Student: What surface of the target does this nanobody cover?

Tutor: It covers a patch of the bacterial small ribosomal subunit protein uS10 where a helix lies beside strands from the two ends of the sequence, along with the adjoining loops. The structures are computed, and every change in binding is a prediction rather than a measurement.

Student: The target sequence is: MSSKDIRIRLKSFDHALLDRTTFEIVRLAKSAGAKIKGAISLPRRIQRFTFNKSPHVNKKSREQFEIRTHKRLVIITNPTPQTIEVLTKITLAPGVDVQIN

The starting nanobody is: EVQLVESGGGLVQPGGSLTLSCAASGFTSPIGLMAWYRQAPGKKRELVAGIVRGGATNYMDSVKGRFTISRDNAKNSVYLQMNSLRAEDTAVYYCAATPSGPDRYLYWGQGTLVTVSS

Predicted starting complex, target first:
């Protein structure tokens, strides 16, 4: 039985913030002695919404908005105890959803 | 309110075994990382073992082969099986956890004392 990879999934509405945060995680993990696969760009998610502009509904008075969720995957293939410590103590900017699996 | 509650500490002779438990409550998102830390008198708090939600584990070198970390995702609990205990394992053991989500915070338990003495 060997250690499993640690998978870090990152999501944000702001792709520039997402990339900076991903870079920070990769740099810190490498400095802790881990090996990294990624950052891998995942397919973004687009959610579209249609709203009426008036409380008196009129089909011709609609607006459409979209929300884009950018995604990245970082795989840590040789985690160290220092890697775990970095991941427990890291403080990230608001606006990036980080999932550690 | 987020709470981490450790249990299972106590006095044990060298070579003995203990199982530490930590129950987490109040989290609104999945807990991505759970860990055990320890702090001996006059020393810095140090990571003992960690486990991610996907099952990957990591241990400090001095406990490899003697300690086993595990978790129960349904109960939001983490465990530390400590075997072949030594005097240098004497410490207060702390459970730590970080949630998934946009606002990560590190949460700590209050600690449970393990004393290994003849």
């Amino acid at each position: 039985m060997s250690s499993k990879d640690i998978r870090i999934r990152l999501k944000s509405f702001d792709h520039a913030l997402l990339d900076r945060t991903t870079f920070e995680i990769v740099r810190l993990a490498k400095s802790a002695g881990a090996k990294i696969k990624g950052a891998i760009s995942l397919p973004r998610r687009i959610q579209r919404f249609t709203f009426n502009k008036s409380p008196h509904v009129n089909k011709k008075s609609r607006e459409q908005f979209e929300i884009r969720t950018h995604k990245r995957l970082v795989i840590i293939t040789n985690p160290t105890p220092q890697t775990i410590e970095v991941l427990t103590k890291i403080t990230l900017a608001p606006g990036v959803d980080v999932q550690i699996n | 309110e987020v709470q981490l509650v450790e249990s299972g500490g106590g006095l044990v002779q060298p070579g003995g075994s203990l199982t530490l438990s930590c129950a987490a409550s109040g989290f609104t998102s999945p807990i991505g990382l759970m860990a055990w830390y320890r702090q001996a008198p006059g020393k810095k708090r140090e990571l003992v073992a960690g486990i991610v939600r996907g099952g990957a584990t990591n241990y400090m070198d001095s406990v490899k082969g003697r300690f086993t970390i595990s978790r129960d995702n349904a109960k939001n609990s983490v465990y530390l099986q400590m075997n072949s205990l030594r005097a240098e394992d004497t410490a207060v053991y702390y459970c730590a956890a970080t949630p998934s989500g946009p606002d990560r915070y590190l949460y700590w338990g209050q600690g449970t004392l393990v004393t290994v003495s003849s």

I number each chain sequentially, without an antibody numbering scheme. In the first trial, does N58A give this binder better affinity than the starting design has?

Tutor: Yes, far better predicted affinity. Binder Asn58, in CDR2, hydrogen bonds to the backbone of target Pro79 and rests against Thr80, Pro81 and Ile84, around the start of the helix. Alanine keeps only the contacts with Thr80 and Pro81. Since it gives up a hydrogen bond and still does better, the likely reading is that space is tight here and a small side chain fits more comfortably. N58A enters the parent sequence, the best design so far, on which each new replacement is made.

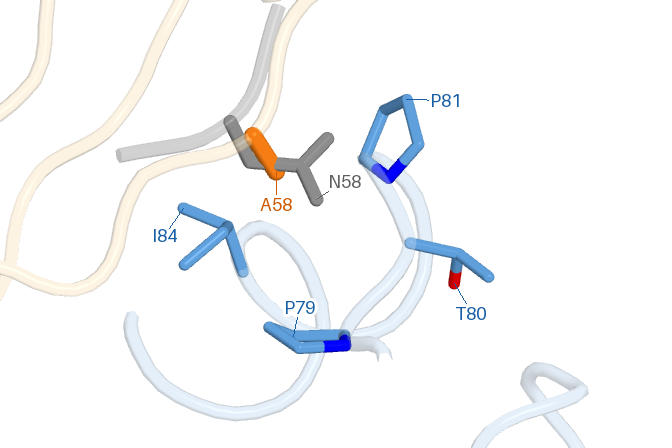
N58A beside target Pro79, Thr80, Pro81 and Ile84, with the old side chain gray, the new one orange and the target's residues blue. Throughout, dashed lines are the polar contacts of just the one model drawn; the text follows the consensus of the predictions, so the two can differ.

Student: Is the G101S variant a stronger binder than the parent sequence?

Tutor: No, it is predicted to be about equivalent. Binder Gly101, in CDR3, pairs backbone to backbone with target Val98. Serine preserves that hydrogen bond, adds its own to the same backbone and touches target Asp97, while binder Tyr37 gains a bond to target Glu85. The additions bring no clear benefit, perhaps because polar groups must give up water to make them. Glycine stays.

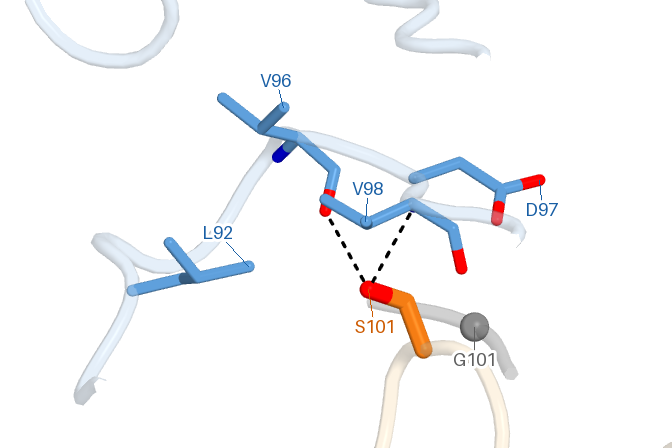
G101S with target Leu92, Val96, Asp97 and Val98.

Student: Should the L33I variant bind worse than the parent sequence?

Tutor: No, it is expected to bind about the same. Binder Leu33, in CDR1, lies against Ile84, Leu87 and Thr88 of the target helix. Isoleucine keeps Leu87 and trades the others for target Ile100, and binder Leu106 picks up target Lys89. One set of nonpolar contacts seems to stand in for another, and leucine is retained.

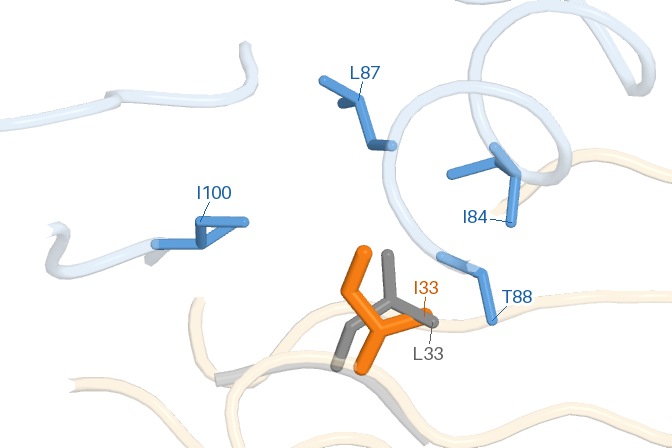
L33I with target Ile84, Leu87, Thr88 and Ile100.

Student: Will the target be bound less tightly after V52D?

Tutor: Yes, far less tightly, by prediction. Binder Val52, in CDR2, nestles against target Ile6, Ile100 and Asn101. With aspartate the binder cannot be placed reliably, so there are no new contacts to describe. A plausible cause is the cost of burying a negative charge between isoleucines, which offer nothing to replace the water around it. The parent sequence keeps valine.

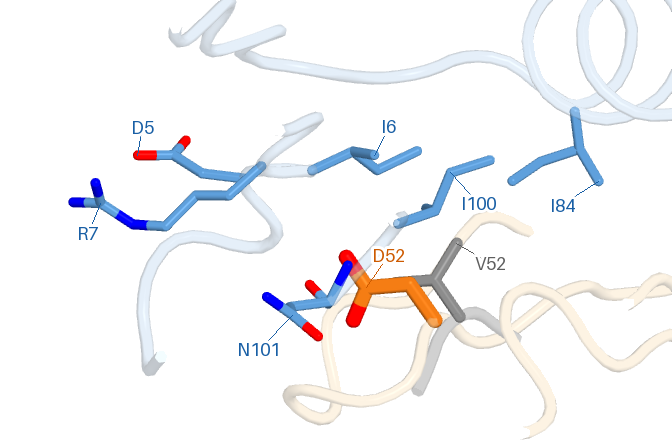
V52D with target Asp5, Ile6, Arg7, Ile84, Ile100 and Asn101.

Student: Does V52I give better affinity than the parent sequence has?

Tutor: No, the computed affinity is far poorer. Isoleucine retains valine's partners and also reaches target Ile84, while binder Pro102 gains a contact with target Asp97. Those contacts do not explain the drop. The extra carbon may overfill a space that valine already fits, and the replacement is discarded.

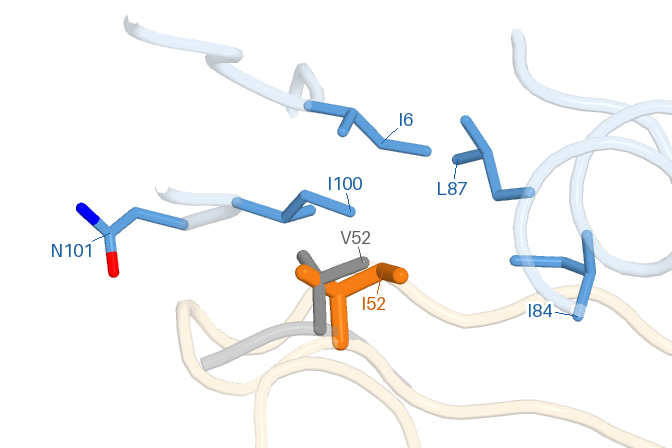
V52I with target Ile6, Ile84, Leu87, Ile100 and Asn101.

Student: Is the R104M variant a stronger binder than the parent sequence?

Tutor: Yes, it is modelled as stronger. In the parent sequence, Arg104 of CDR3 hydrogen bonds to the backbone of target Leu87 and leans on Leu92. Methionine loses the bond but lies against target Leu92, Val98 and Ile100. These side chains are all hydrophobic, so a flexible, uncharged residue probably suits them better than one with a charged tip. R104M is carried forward with N58A.

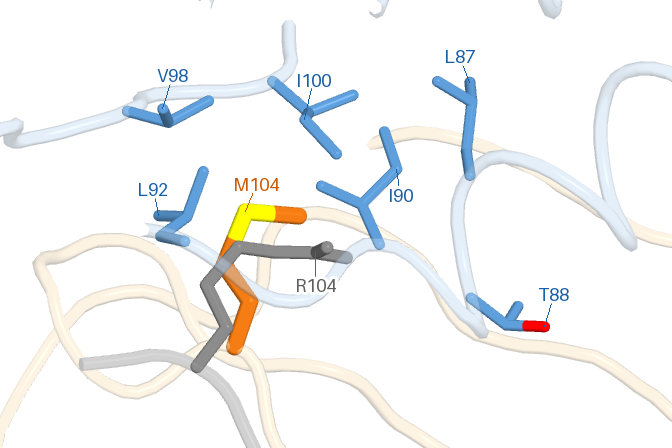
R104M with target Leu87, Thr88, Ile90, Leu92, Val98 and Ile100.

Student: Should the G101Y variant bind worse than this new parent sequence?

Tutor: Yes, it is predicted to bind worse. Binder Gly101 here uses its backbone to hydrogen bond with both target Asp97 and the backbone of Val98. Tyrosine keeps the Val98 pairing and touches target Val96 and Asp97, but the bond to Asp97 disappears. As serine is tolerated, the position seems to accept a small side chain more readily than a bulky ring. Glycine remains.

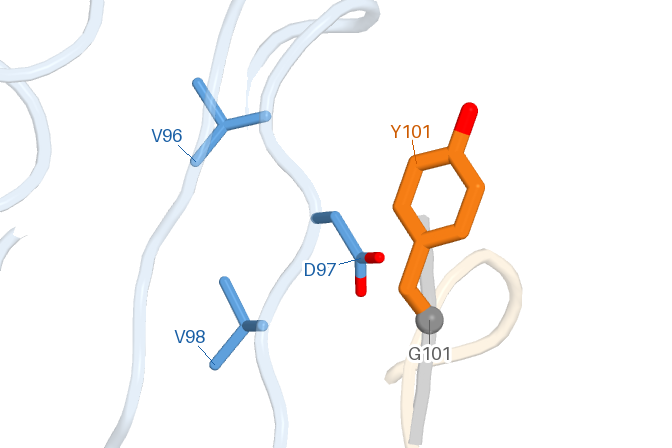
G101Y with target Val96, Asp97 and Val98.

Student: Will the target be bound less tightly after P102T?

Tutor: No, about equally tightly in the prediction. Binder Pro102, in CDR3, only grazes target Leu92, Val96 and Asp97. Threonine settles more firmly against Asp97 to little effect, which suggests that this side chain contributes little to the interface. The parent sequence is unchanged.

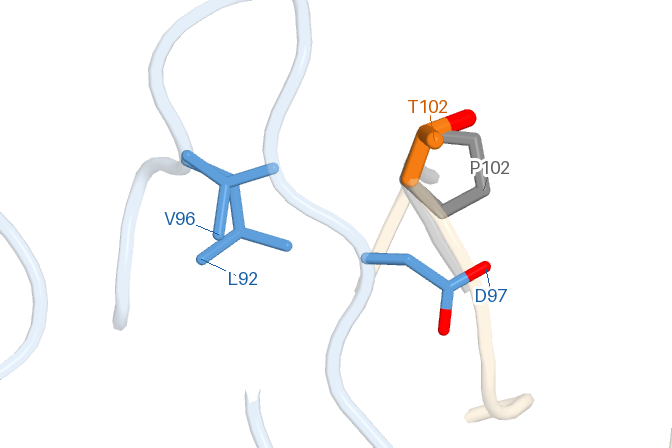
P102T with target Leu92, Val96 and Asp97.

Student: Does S100P improve affinity over the parent sequence?

Tutor: No, the predicted affinity is poorer. Binder Ser100, in CDR3, rests against target Gln99, whereas proline makes no consistent contact with the target. Binder Ala56 gains target Ile6, but binder Leu33 loses target Leu87. Proline restricts the backbone and lacks an amide hydrogen, so it may bend the loop away from a useful shape. It is not adopted.

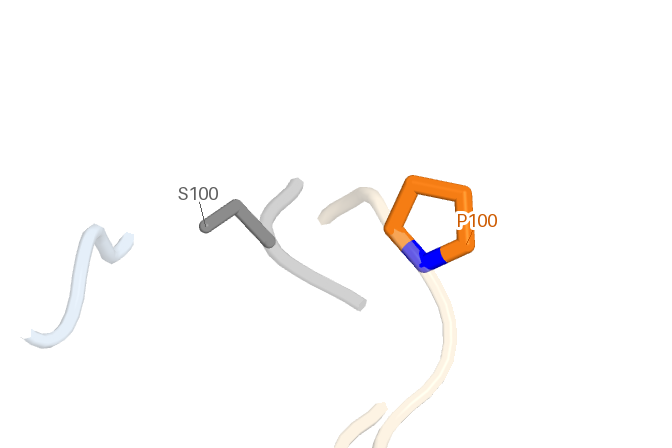
S100P, with the old binder laid onto the new pose and no target residue near enough to be drawn.

Student: Is the G32Y variant a stronger binder than the parent sequence?

Tutor: No, it is computed to be far weaker. Binder Gly32, in CDR1, just brushes target Ile100. Tyrosine makes fuller contact with that isoleucine, but binder Met104 loses its own contact there and binder Leu33 parts from target Leu87. The ring appears to act as a wedge that displaces its neighbours, and glycine is kept.

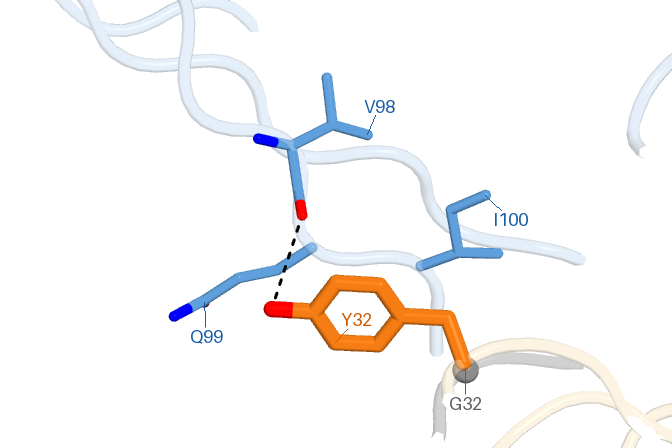
G32Y with target Val98, Gln99 and Ile100.

Student: With Met104 now in the binder, should V52I bind worse than the parent sequence?

Tutor: Yes, worse binding is expected in this trial too. Isoleucine again adds target Ile84 to valine's contacts with Ile6, Ile100 and Asn101. The penalty is plain here, where earlier it is large, but its appearance in both backgrounds supports the idea of limited room. Valine holds its place.

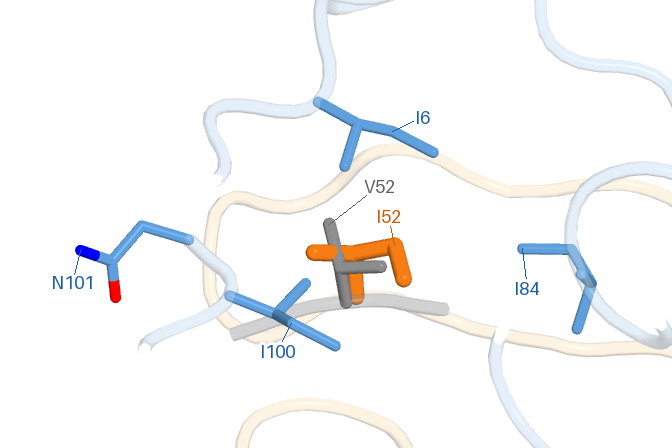
V52I with target Ile6, Ile84, Ile100 and Asn101.

Student: Will the target be held less tightly after Y59R?

Tutor: No, about equally tightly as modelled. Binder Tyr59, in CDR2, has only a glancing contact with target Pro81, and so does arginine. Exchanging an aromatic ring for a positive charge probably matters little this far out on the rim. Tyrosine stays.

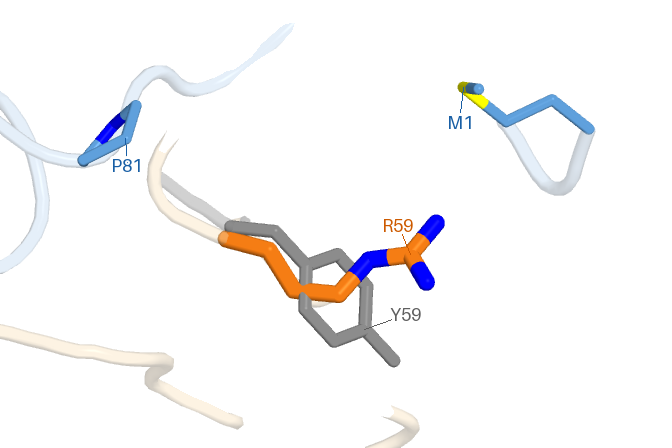
Y59R with target Met1 and Pro81.

Student: Does S100D give better affinity than the parent sequence has?

Tutor: Yes, better predicted affinity. Aspartate keeps serine's contact with target Gln99 and adds a hydrogen bond to the backbone of target Ile100. Binder Arg53 also gains a bond to that backbone and a contact with target Asn101. An exposed strand offers backbone groups to polar partners, and satisfying them may account for the gain. S100D joins N58A and R104M in the parent sequence.

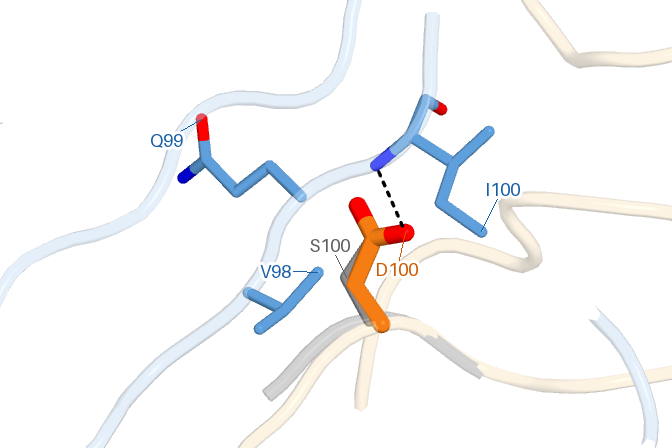
S100D with target Val98, Gln99 and Ile100.

Student: Should the A58L variant bind worse than that parent sequence?

Tutor: Yes, far worse according to the prediction. Binder Ala58 touches target Thr80 and Pro81, and leucine extends to Ile84 as well. Elsewhere, binder Leu33 loses target Leu87, binder Leu47 loses target Glu85, and binder Arg53 loses its bond to target Ile100. Asparagine and leucine both reach Ile84 and both fare much worse than alanine, which points to size more than polarity. Alanine is retained.

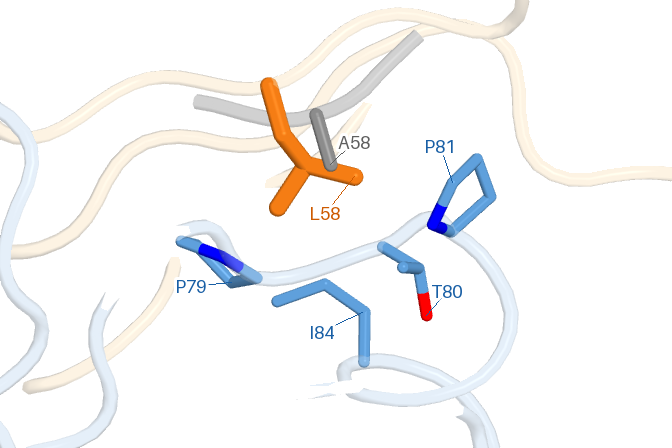
A58L with target Pro79, Thr80, Pro81 and Ile84.

Student: Will the target be bound less tightly after A56Y?

Tutor: Yes, the computed binding is less tight. Binder Ala56, in CDR2, sits against target Lys4 and Ile6. Tyrosine leaves Lys4, keeps Ile6, reaches Pro79 and Ile84, and hydrogen bonds to the target backbone at Pro79 and Thr80. Meanwhile binder Ala58 loses Thr80. The contacts alone do not explain the result, though the ring may crowd the region where binder position 58 favors a small residue. The replacement is dropped.

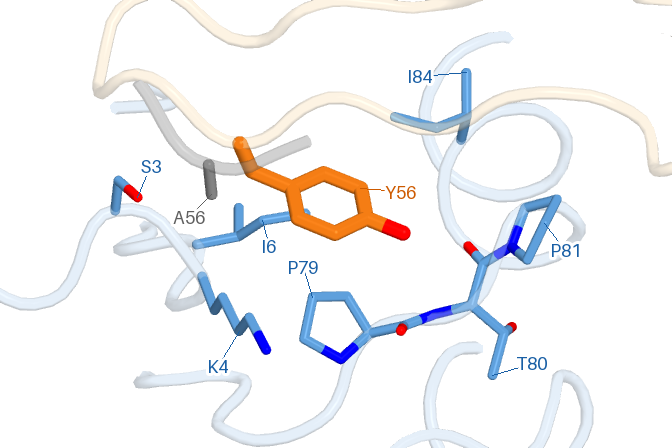
A56Y with target Lys4, Ile6, Pro79, Thr80 and Ile84 among the residues drawn.

Student: Is the D100W variant a stronger binder than the parent sequence?

Tutor: No, the two are predicted to be roughly equivalent. Like binder Asp100, tryptophan touches target Gln99 and hydrogen bonds to the backbone of target Ile100, and it also lies against that isoleucine. Binder Ala56 gains target Asp5, while binder Arg53 loses its links to target Ile100 and Asn101. The gains may offset the losses, and a negative charge is apparently not required. Aspartate stays.

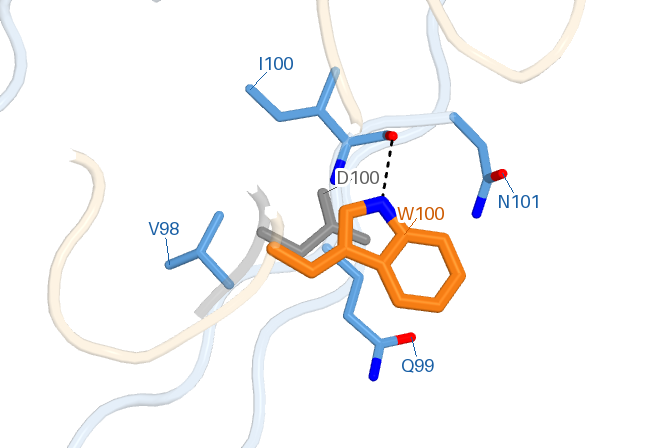
D100W with target Val98, Gln99, Ile100 and Asn101.

Student: Should the D100L variant bind worse than the parent sequence?

Tutor: Yes, it is expected to bind far worse. Leucine touches target Ile100 but gives up aspartate's hydrogen bond there and its contact with Gln99. Binder Arg53 loses its bond to that backbone too, binder Leu33 loses target Leu87, and binder Val52 loses target Asn101. Since tryptophan is tolerated, bulk alone is an unlikely cause. Aspartate and tryptophan share the bond to the target backbone, which serine, proline and leucine lack, so that bond probably matters. Leucine is rejected.

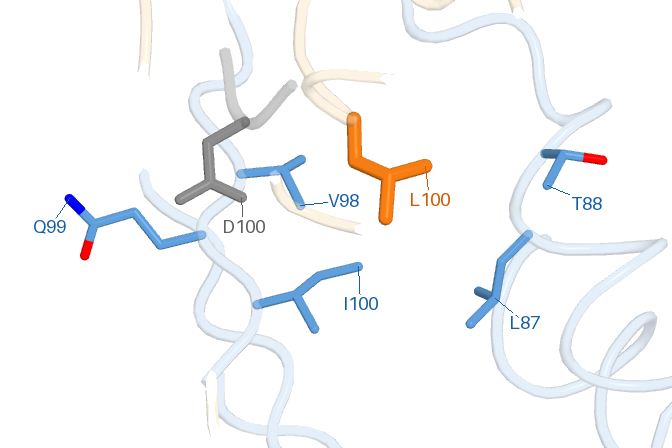
D100L with target Leu87, Thr88, Val98, Gln99 and Ile100.

Student: Will the target be bound less tightly after Y59L?

Tutor: No, predicted binding is about equally tight. Leucine, like binder Tyr59, merely skims target Pro81, and a new contact between binder Ala56 and target Asp5 makes no evident difference. Together with the arginine trial, this suggests a permissive position. The parent sequence stands.

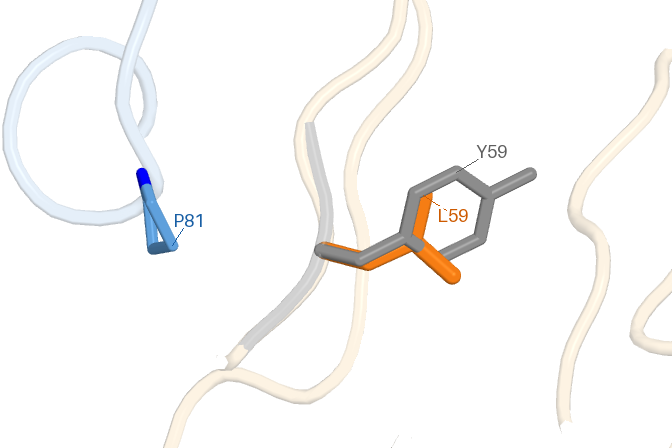
Y59L with target Pro81.

Student: Which design is best overall?

Tutor: The one carrying N58A/S100D/R104M. It is predicted to bind far better than the starting nanobody, and its interface is modelled with confidence. Its sequence is: EVQLVESGGGLVQPGGSLTLSCAASGFTSPIGLMAWYRQAPGKKRELVAGIVRGGATAYMDSVKGRFTISRDNAKNSVYLQMNSLRAEDTAVYYCAATPDGPDMYLYWGQGTLVTVSS

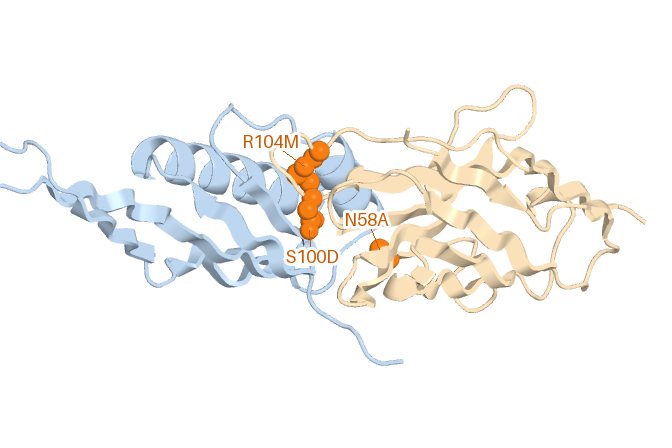
The whole final complex, with the target pale blue, the binder pale orange and the side chains of N58A/S100D/R104M as orange spheres.

Student: What does this target want from a binder?

Tutor: The predictions favor a closely fitted hydrophobic centre. Binder Leu33, Leu47 and Leu106 cover the target helix, with isoleucine also acceptable at 33, and binder Tyr37 adds a hydrogen bond to target Glu85. Binder Val52 fits against target Ile6 and Ile100, and methionine is preferred to arginine at binder position 104, facing target Leu92, Val98 and Ile100.

Along the target's last strand they favor hydrogen bonds to the backbone. Binder Gly101 pairs with target Val98, and binder position 100 does best with a residue that bonds to target Ile100, as aspartate and tryptophan do. Binder positions 59 and 102 tolerate the replacements tried.

They also favor keeping the binder small where it comes close: glycine at 32, alanine at 56 and 58, and glycine or serine at 101. They argue against bulky residues at those positions, aspartate or isoleucine at 52, and proline or leucine at 100. On this surface, extra contacts seem to improve predicted binding only where there is room for them.